# Substitutions in a nanobody against a bacterial carboxypeptidase regulatory-like domain-containing protein

A glutamate on a loop was the most distinctive residue of the binding site, with nanobody side chains gathered around it. It belonged to the target, a bacterial carboxypeptidase regulatory-like domain-containing protein. All structures and binding effects described here were predicted by computation, and none was measured.

Target sequence: MLVNTLRLFTLSATLFAALITSCAPKDAPVYRFKIKVVAINEDGEPIALQNATVRATAPVVNAIPDFEGRSGVDGIVRDADGNDIFQYGLPAVLQITAQKGGNPPVVFGCSYLKLVPDSTATVEIVVQPYVEGVSGC

Starting nanobody sequence: EVQLVESGGGLVQPGGSLRLSCAASGFTFSSYSMSWVRQAPGKGLEWIGRIRTDGSTKYNPSLQSLVTISRDNSKNTLYLQMNSLRAEDTATYYCARINIEEDFFEYWGQGTTVTVSS

Predicted complex (target, then binder):
């Protein structure tokens, strides 16, 4: 009767206290990024560019697996599984290239993206006509 | 294969006029919309305007009173007429071909430089 109710309450309070005092795991920060590719149309306006090949590299520390994705009809870069937000476990400044039309490409763009802890960094890569010897990062 | 060669740049006095040409080769010029863009030293690209295959034009509103784009399909040549030039019009001028299917800048030439100076 009373003993069972008190024991259940004490057990619940102890479990609740343990859950509260058990810190949420102190996870290392995660670094997320999302990429959109645009081109400039005949009227000088930005438009989403589909089927661009996008590569991201970290020039100093290879903490990032090789990344390659393609832009969709909305210009958003996705991997083969359809994910449009990517994450790394370390800080980085990514060099991001976008190109379309083969090798050498018809259009090319490059930008740098600084990853922010526990946030999603975003970048819009503007591609322009590729010029050999001129285009690059 | 595809080539766009801009010409007609040079030194011009303020208030002067200049006509730039863009010679196209390696493609059926009459089948493509064409654009002019420019880049002043240390600045980004600025869209000037475009001309479609039917001759219809559209211009950057800030430039439309100063520029005229025309084409001569029999000569595979695009033109940019510029009037009342000022120091701020000093730039490298590029002609660009527009992708037929997806409507983006896909080729441009090496450009021709216009310097407006006393």
């Amino acid at each position: 009767m009373l003993v069972n109710t008190l024991r259940l309450f004490t057990l619940s309070a102890t479990l609740f206290a343990a859950l509260i005092t058990s810190c949420a795991p102190k996870d290392a920060p995660v670094y997320r990024f999302k990429i959109k590719v645009v081109a400039i149309n005949e009227d000088g306006e930005p438009i989403a560019l589909q089927n661009a090949t996008v590569r991201a590299t970290a020039p100093v520390v290879n903490a990032i697996p090789d990344f390659e994705g393609r832009s969709g009809v909305d210009g958003i870069v996705r991997d083969a599984d359809g994910n449009d937000i990517f994450q790394y476990g370390l800080p980085a400044v990514l060099q991001i290239t976008a190109q379309k039309g083969g090798n050498p490409p018809v259009v090319f763009g490059c930008s740098y993206l600084k990853l922010v802890p526990d946030s999603t960094a975003t970048v819009e890569i503007v591609v322009q006509p590729y010029v050999e010897g001129v285009s690059g990062c | 294969e595809v080539q766009l060669v801009e010409s007609g740049g040079g030194l011009v006095q303020p208030g002067g006029s200049l006509r730039l040409s863009c010679a196209a080769s390696g493609f059926t010029f009459s089948s493509y919309s064409m654009s002019w863009v420019r880049q002043a030293p240390g600045k980004g690209l600025e869209w000037i305007g475009r001309i479609r295959t039917d001759g219809s034009t559209k211009y950057n509103p800030s430039l439309q009173s100063l520029v005229t784009i025309s084409r001569d399909n029999s000569k595979n040549t695009l033109y940019l007429q510029m009037n009342s030039l000022r120091a701020e019009d000093t730039a490298t001028y590029y002609c660009a071909r527009i992708n037929i299917e997806e409507d983006f800048f896909e080729y441009w030439g090496q450009g021709t430089t216009v310097t407006v100076s006393s």

Residues are numbered sequentially along each chain, without an antibody numbering scheme. The glutamate, target Glu42, and its neighbour Asp43 formed an acidic patch facing the binder's CDR2 loop. CDR1 and CDR3 also reached Glu42, and CDR3 extended over nonpolar target residues nearby. Each step was compared with the working design, the best variant up to that point.

## Step 1: Ser33Trp

Ser33Trp, in CDR1, scored far below the starting design. Serine had donated a hydrogen bond to target Glu42, whereas the tryptophan variant could not be placed reliably. The indole was probably too bulky for this spot.

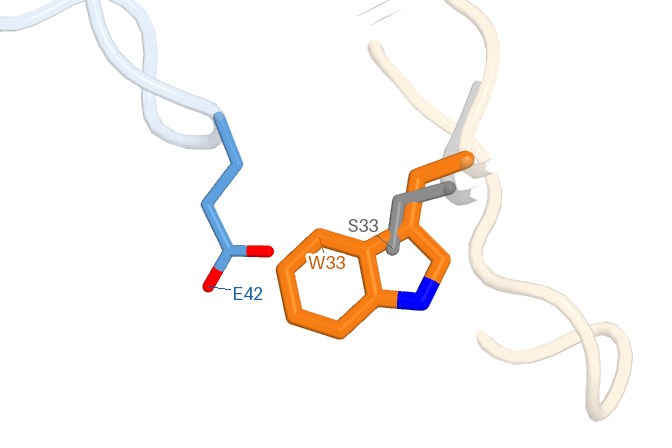
Ser33Trp beside target Glu42, with the old side chain in gray, the new one in orange and the target in blue. Each close-up shows one of several predicted models, with close polar atoms joined by dashes; the text counts only contacts that most of the models share.

## Step 2: Glu106Asp

Glu106Asp, in CDR3, was predicted to be severely damaging. The glutamate had only grazed target Val106, Val107 and Pro129, yet shortening it by one carbon left the binding mode uncertain. Such light contacts did not explain the loss.

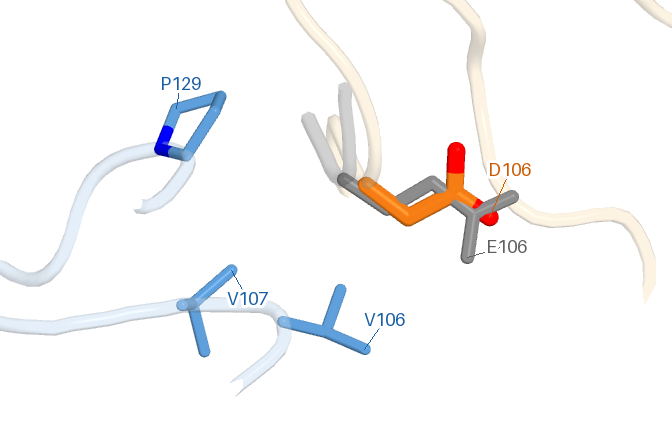
Glu106Asp, laid onto the earlier design's pose, near target Val106, Val107 and Pro129.

## Step 3: Lys58Asn

Lys58Asn, in CDR2, gave a much poorer predicted binder. Lysine had rested against target Asp43 in a salt bridge, and without it no dependable complex emerged. Asparagine, shorter and neutral, presumably could not replace that attraction.

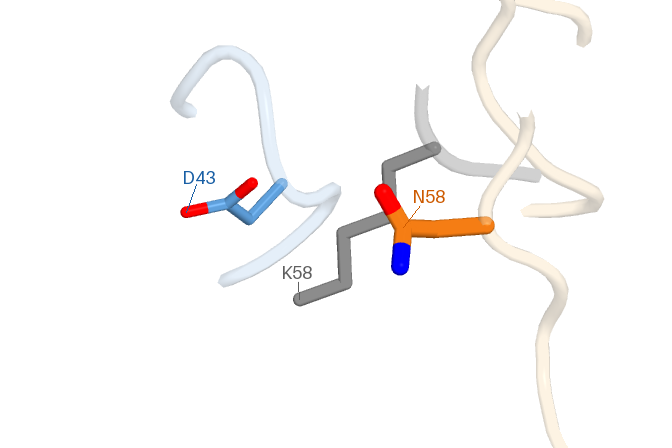
Lys58Asn and target Asp43.

## Step 4: Glu106Tyr

Glu106Tyr came out behind in the prediction. An aromatic ring replaced the acid at the fringe of the target's nonpolar patch, and the model settled on no convincing arrangement. Again, the contacts did not show why glutamate was preferred.

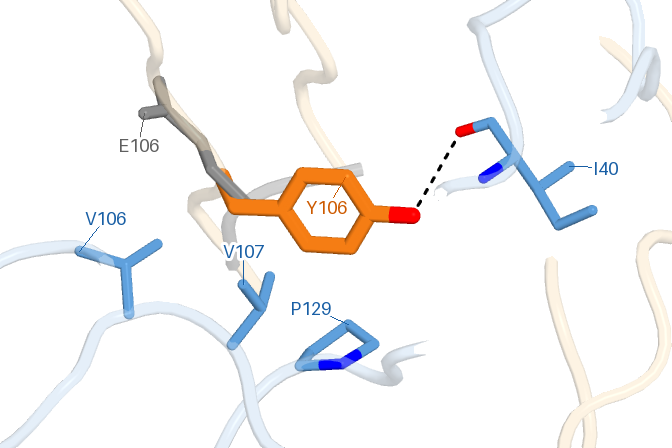
Glu106Tyr near target Ile40, Val106, Val107 and Pro129.

## Step 5: Arg50Ser

With Arg50Ser, the nanobody was far less likely to bind, by the model. This CDR2 arginine had formed salt bridges with target Glu42 and Asp43. The serine variant had no trustworthy placement, plausibly because it lacked both the reach and the charge to engage those acids.

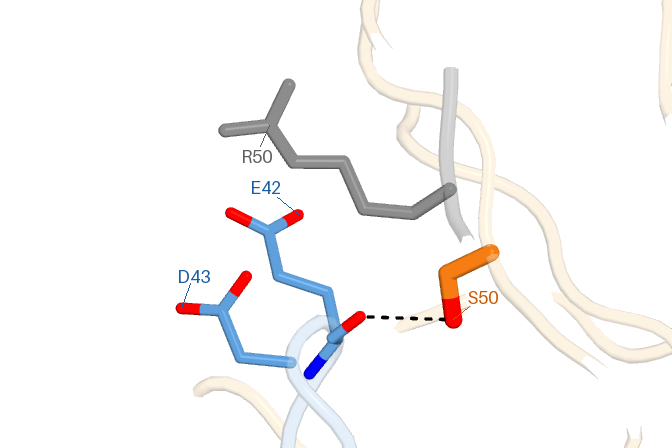
Arg50Ser with target Glu42 and Asp43.

## Step 6: Arg52Ser

Arg52Ser, also in CDR2, scored far below the working design. Arg52 had lain against target Glu42 and paired with its charge, and with serine the complex became uncertain. Binder Arg50 was still present, which suggested that one arginine could not cover for the other.

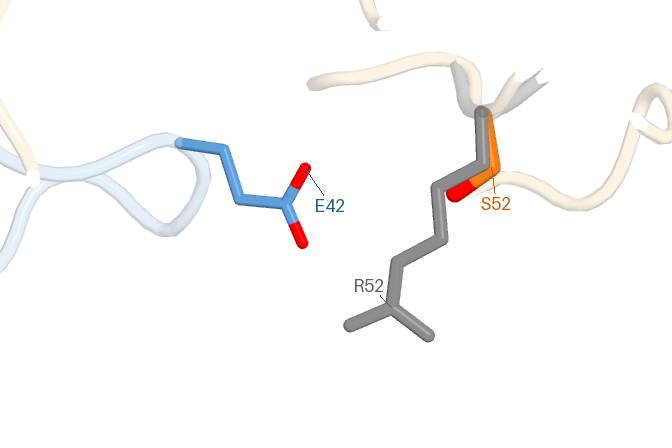
Arg52Ser, laid onto the earlier design's pose, beside target Glu42.

## Step 7: Phe104Asp

The CDR3 substitution Phe104Asp was predicted to be highly damaging. The phenyl ring had nestled against target Ala39, Leu49 and Val107, while the aspartate variant found no reliable fit. A carboxylate is costly to strip of water, and this nonpolar patch probably offered nothing in return.

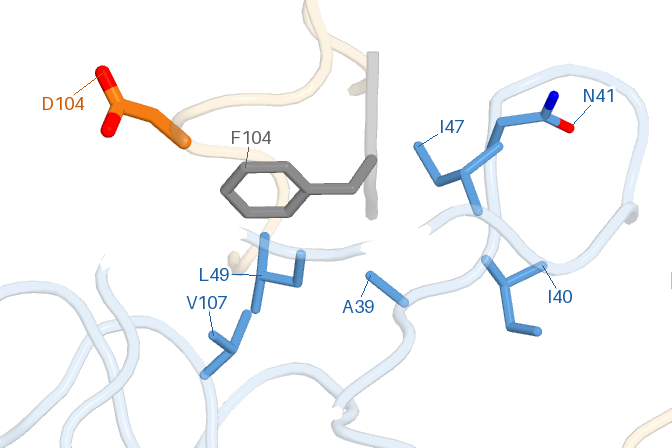
Phe104Asp, laid onto the earlier design's pose, with target residues including Ala39, Leu49 and Val107.

## Step 8: Asp103Tyr

Asp103Tyr, in CDR3, made a poorer predicted binder, so the starting sequence remained the working design. Tyrosine still touched target Glu42 but lost the aspartate's hydrogen bond to its backbone. Binder Ser33 also lost its hydrogen bond to Glu42, and Arg52 its close packing there, suggesting that the large ring disturbed its neighbours.

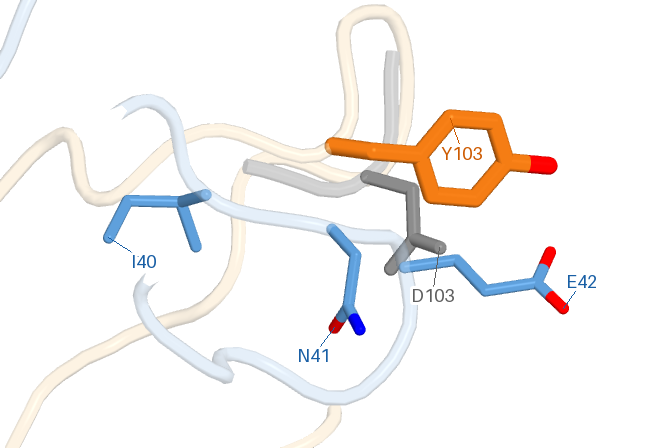
Asp103Tyr, with the old binder laid onto the new pose, near target Ile40, Asn41 and Glu42.

## Step 9: Ser33Asn

Ser33Asn scored above the working design and was carried forward. Like serine, asparagine hydrogen-bonded to target Glu42, and binder Asp103 gained a contact with target Asn41. The slightly longer amide may have reached the carboxylate more comfortably without the bulk of tryptophan.

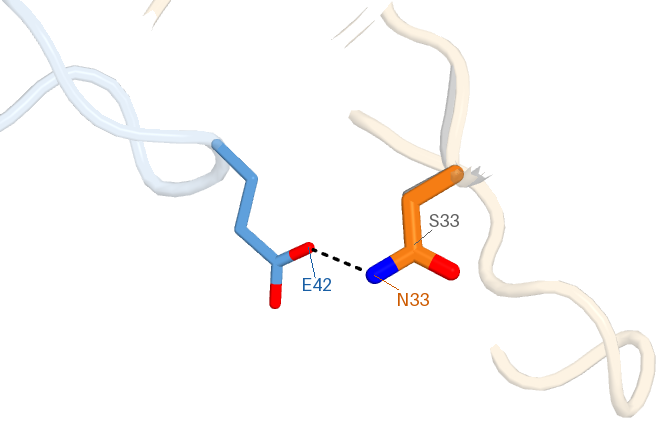
Ser33Asn beside target Glu42.

## Step 10: Asp103Asn

Asp103Asn was predicted to be advantageous and joined Ser33Asn in the working design. Aspartate had bonded to the backbone of target Glu42 while holding a negative charge near that residue's own. Asparagine kept the bond and the packing on Glu42, though not the contact with target Asn41.

Relief of charge repulsion was the likely benefit. Tyrosine had also removed the charge, but only asparagine did so while preserving the shape and the hydrogen bond.

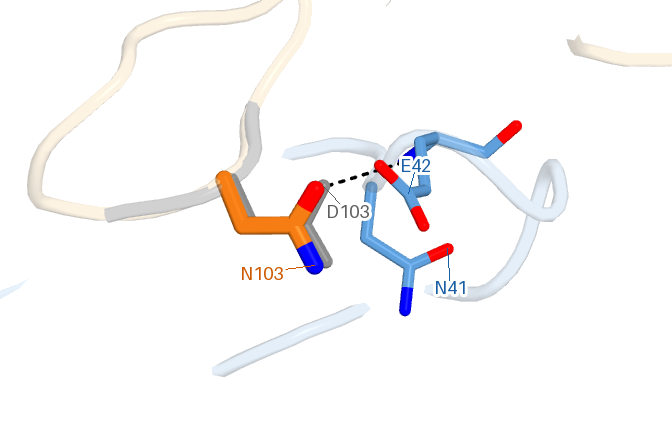
Asp103Asn with target Asn41 and Glu42.

## Step 11: Phe105Met

Phe105Met, in CDR3, came out ahead in the prediction and was kept. Both residues made a backbone-to-backbone hydrogen bond with target Ile40 and lay against Ile40 and Pro129. Methionine gave up a contact with target Asn41, while binder Tyr107 gained one with target Val106. The flexible chain may have let the loop settle better, although the contacts did not establish this.

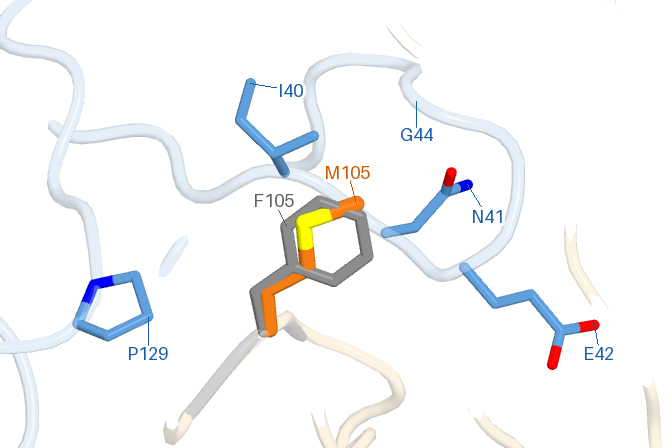
Phe105Met among target Ile40, Asn41, Glu42, Gly44 and Pro129.

## Step 12: Arg50Tyr

Arg50Tyr left the nanobody less likely to bind, by the model, and was set aside. Tyrosine reached target Glu42 and Asp43 but could not form the arginine's salt bridges, and binder Lys58 no longer packed against Asp43. Together with the serine result, this suggested that bulk replaced only part of what arginine supplied.

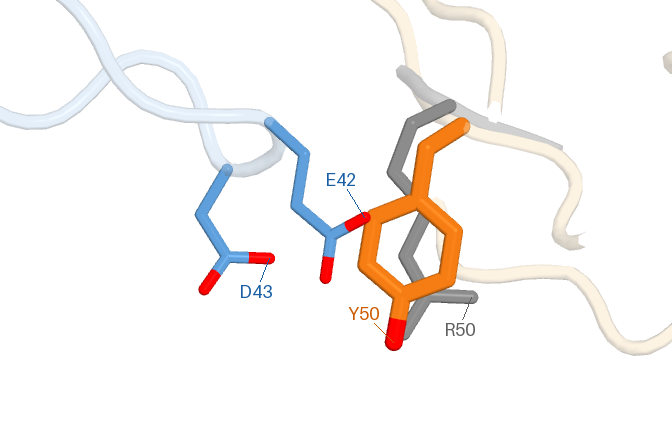
Arg50Tyr with target Glu42 and Asp43.

## Step 13: Phe104Trp

Phe104Trp scored below the working design and was not kept. Tryptophan retained the contacts with target Ala39, Leu49 and Val107 and added Ile47, Lys100 and Val106, while binder Glu102 gained a hydrogen bond to target Gln50. These gains did not explain the decline, though the larger ring may have fitted with some strain.

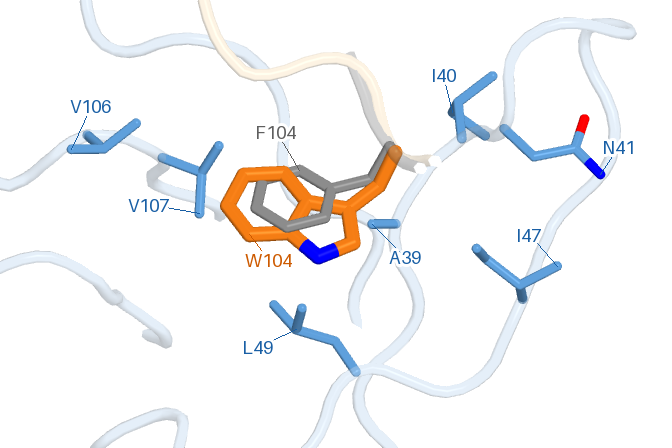
Phe104Trp with target residues including Ala39, Ile47, Leu49, Val106 and Val107.

## Step 14: Asn33Asp

Asn33Asp came out far behind in the prediction and was dropped. The hydrogen bond to target Glu42 disappeared, and a negative charge now sat beside the glutamate. Because asparagine and aspartate are nearly the same size, repulsion and the missing donor were the likely causes.

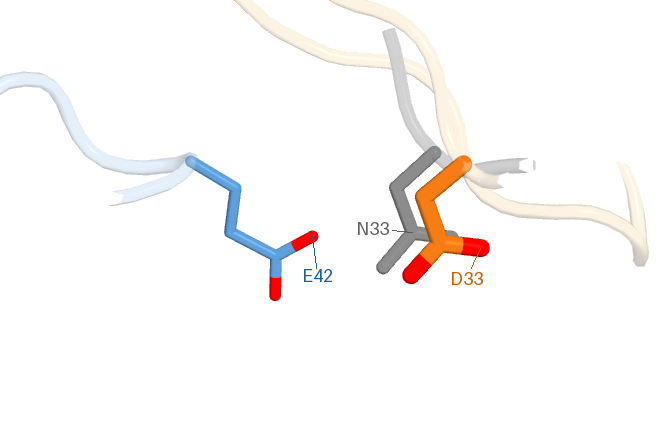
Asn33Asp beside target Glu42.

## Step 15: Phe104Met

Phe104Met produced a much poorer predicted binder, so phenylalanine stayed. Methionine touched target Ala39 and Val107 but missed Leu49, and binder Asn103 lost its packing against target Glu42. Nonpolar character alone seemed insufficient: of the residues tried here, aromatic ones fared best, and the smaller ring led.

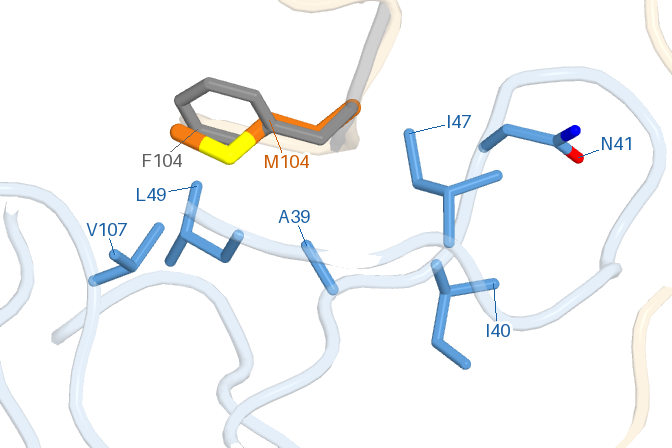
Phe104Met with target residues including Ala39, Leu49 and Val107.

## The Ser33Asn/Asp103Asn/Phe105Met design

The best variant in the series carried Ser33Asn/Asp103Asn/Phe105Met. It scored far above the starting design, and its interface was predicted with confidence.

Final nanobody sequence: EVQLVESGGGLVQPGGSLRLSCAASGFTFSSYNMSWVRQAPGKGLEWIGRIRTDGSTKYNPSLQSLVTISRDNSKNTLYLQMNSLRAEDTATYYCARINIEENFMEYWGQGTTVTVSS

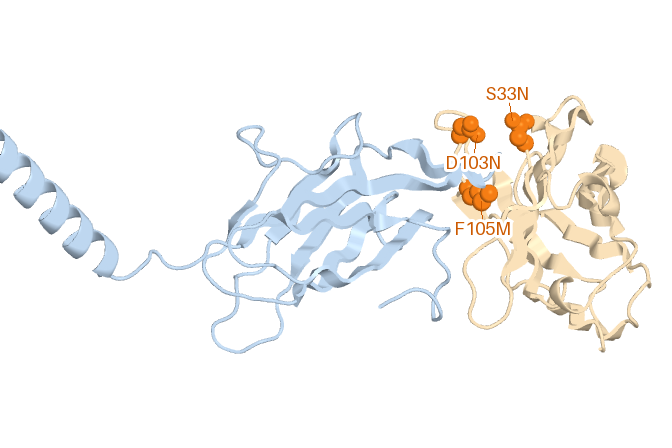
The whole final complex, with the target in pale blue, the binder in pale orange and the Ser33Asn/Asp103Asn/Phe105Met side chains as orange spheres.

## What this target wants from a binder

Around target Glu42 and Asp43, the predictions favored long, positive side chains: arginine at binder positions 50 and 52 and lysine at 58. At binder positions 33 and 103 they favored asparagine, a compact, neutral hydrogen-bonding partner.

On the nonpolar surface, they favored phenylalanine at binder position 104, against target Ala39, Leu49 and Val107, and methionine at 105, against target Ile40 and Pro129. Glutamate was preferred at binder position 106, for unclear reasons. Binder Trp47, Ile98, Trp108 and Glu102, which paired with target Lys100, also lined the interface but were never varied.

The predictions argued against removing the CDR2 positive charges, placing acids or bulky rings at binder positions 33 and 103, and exchanging the phenyl ring at 104 for a charged, flexible or larger side chain.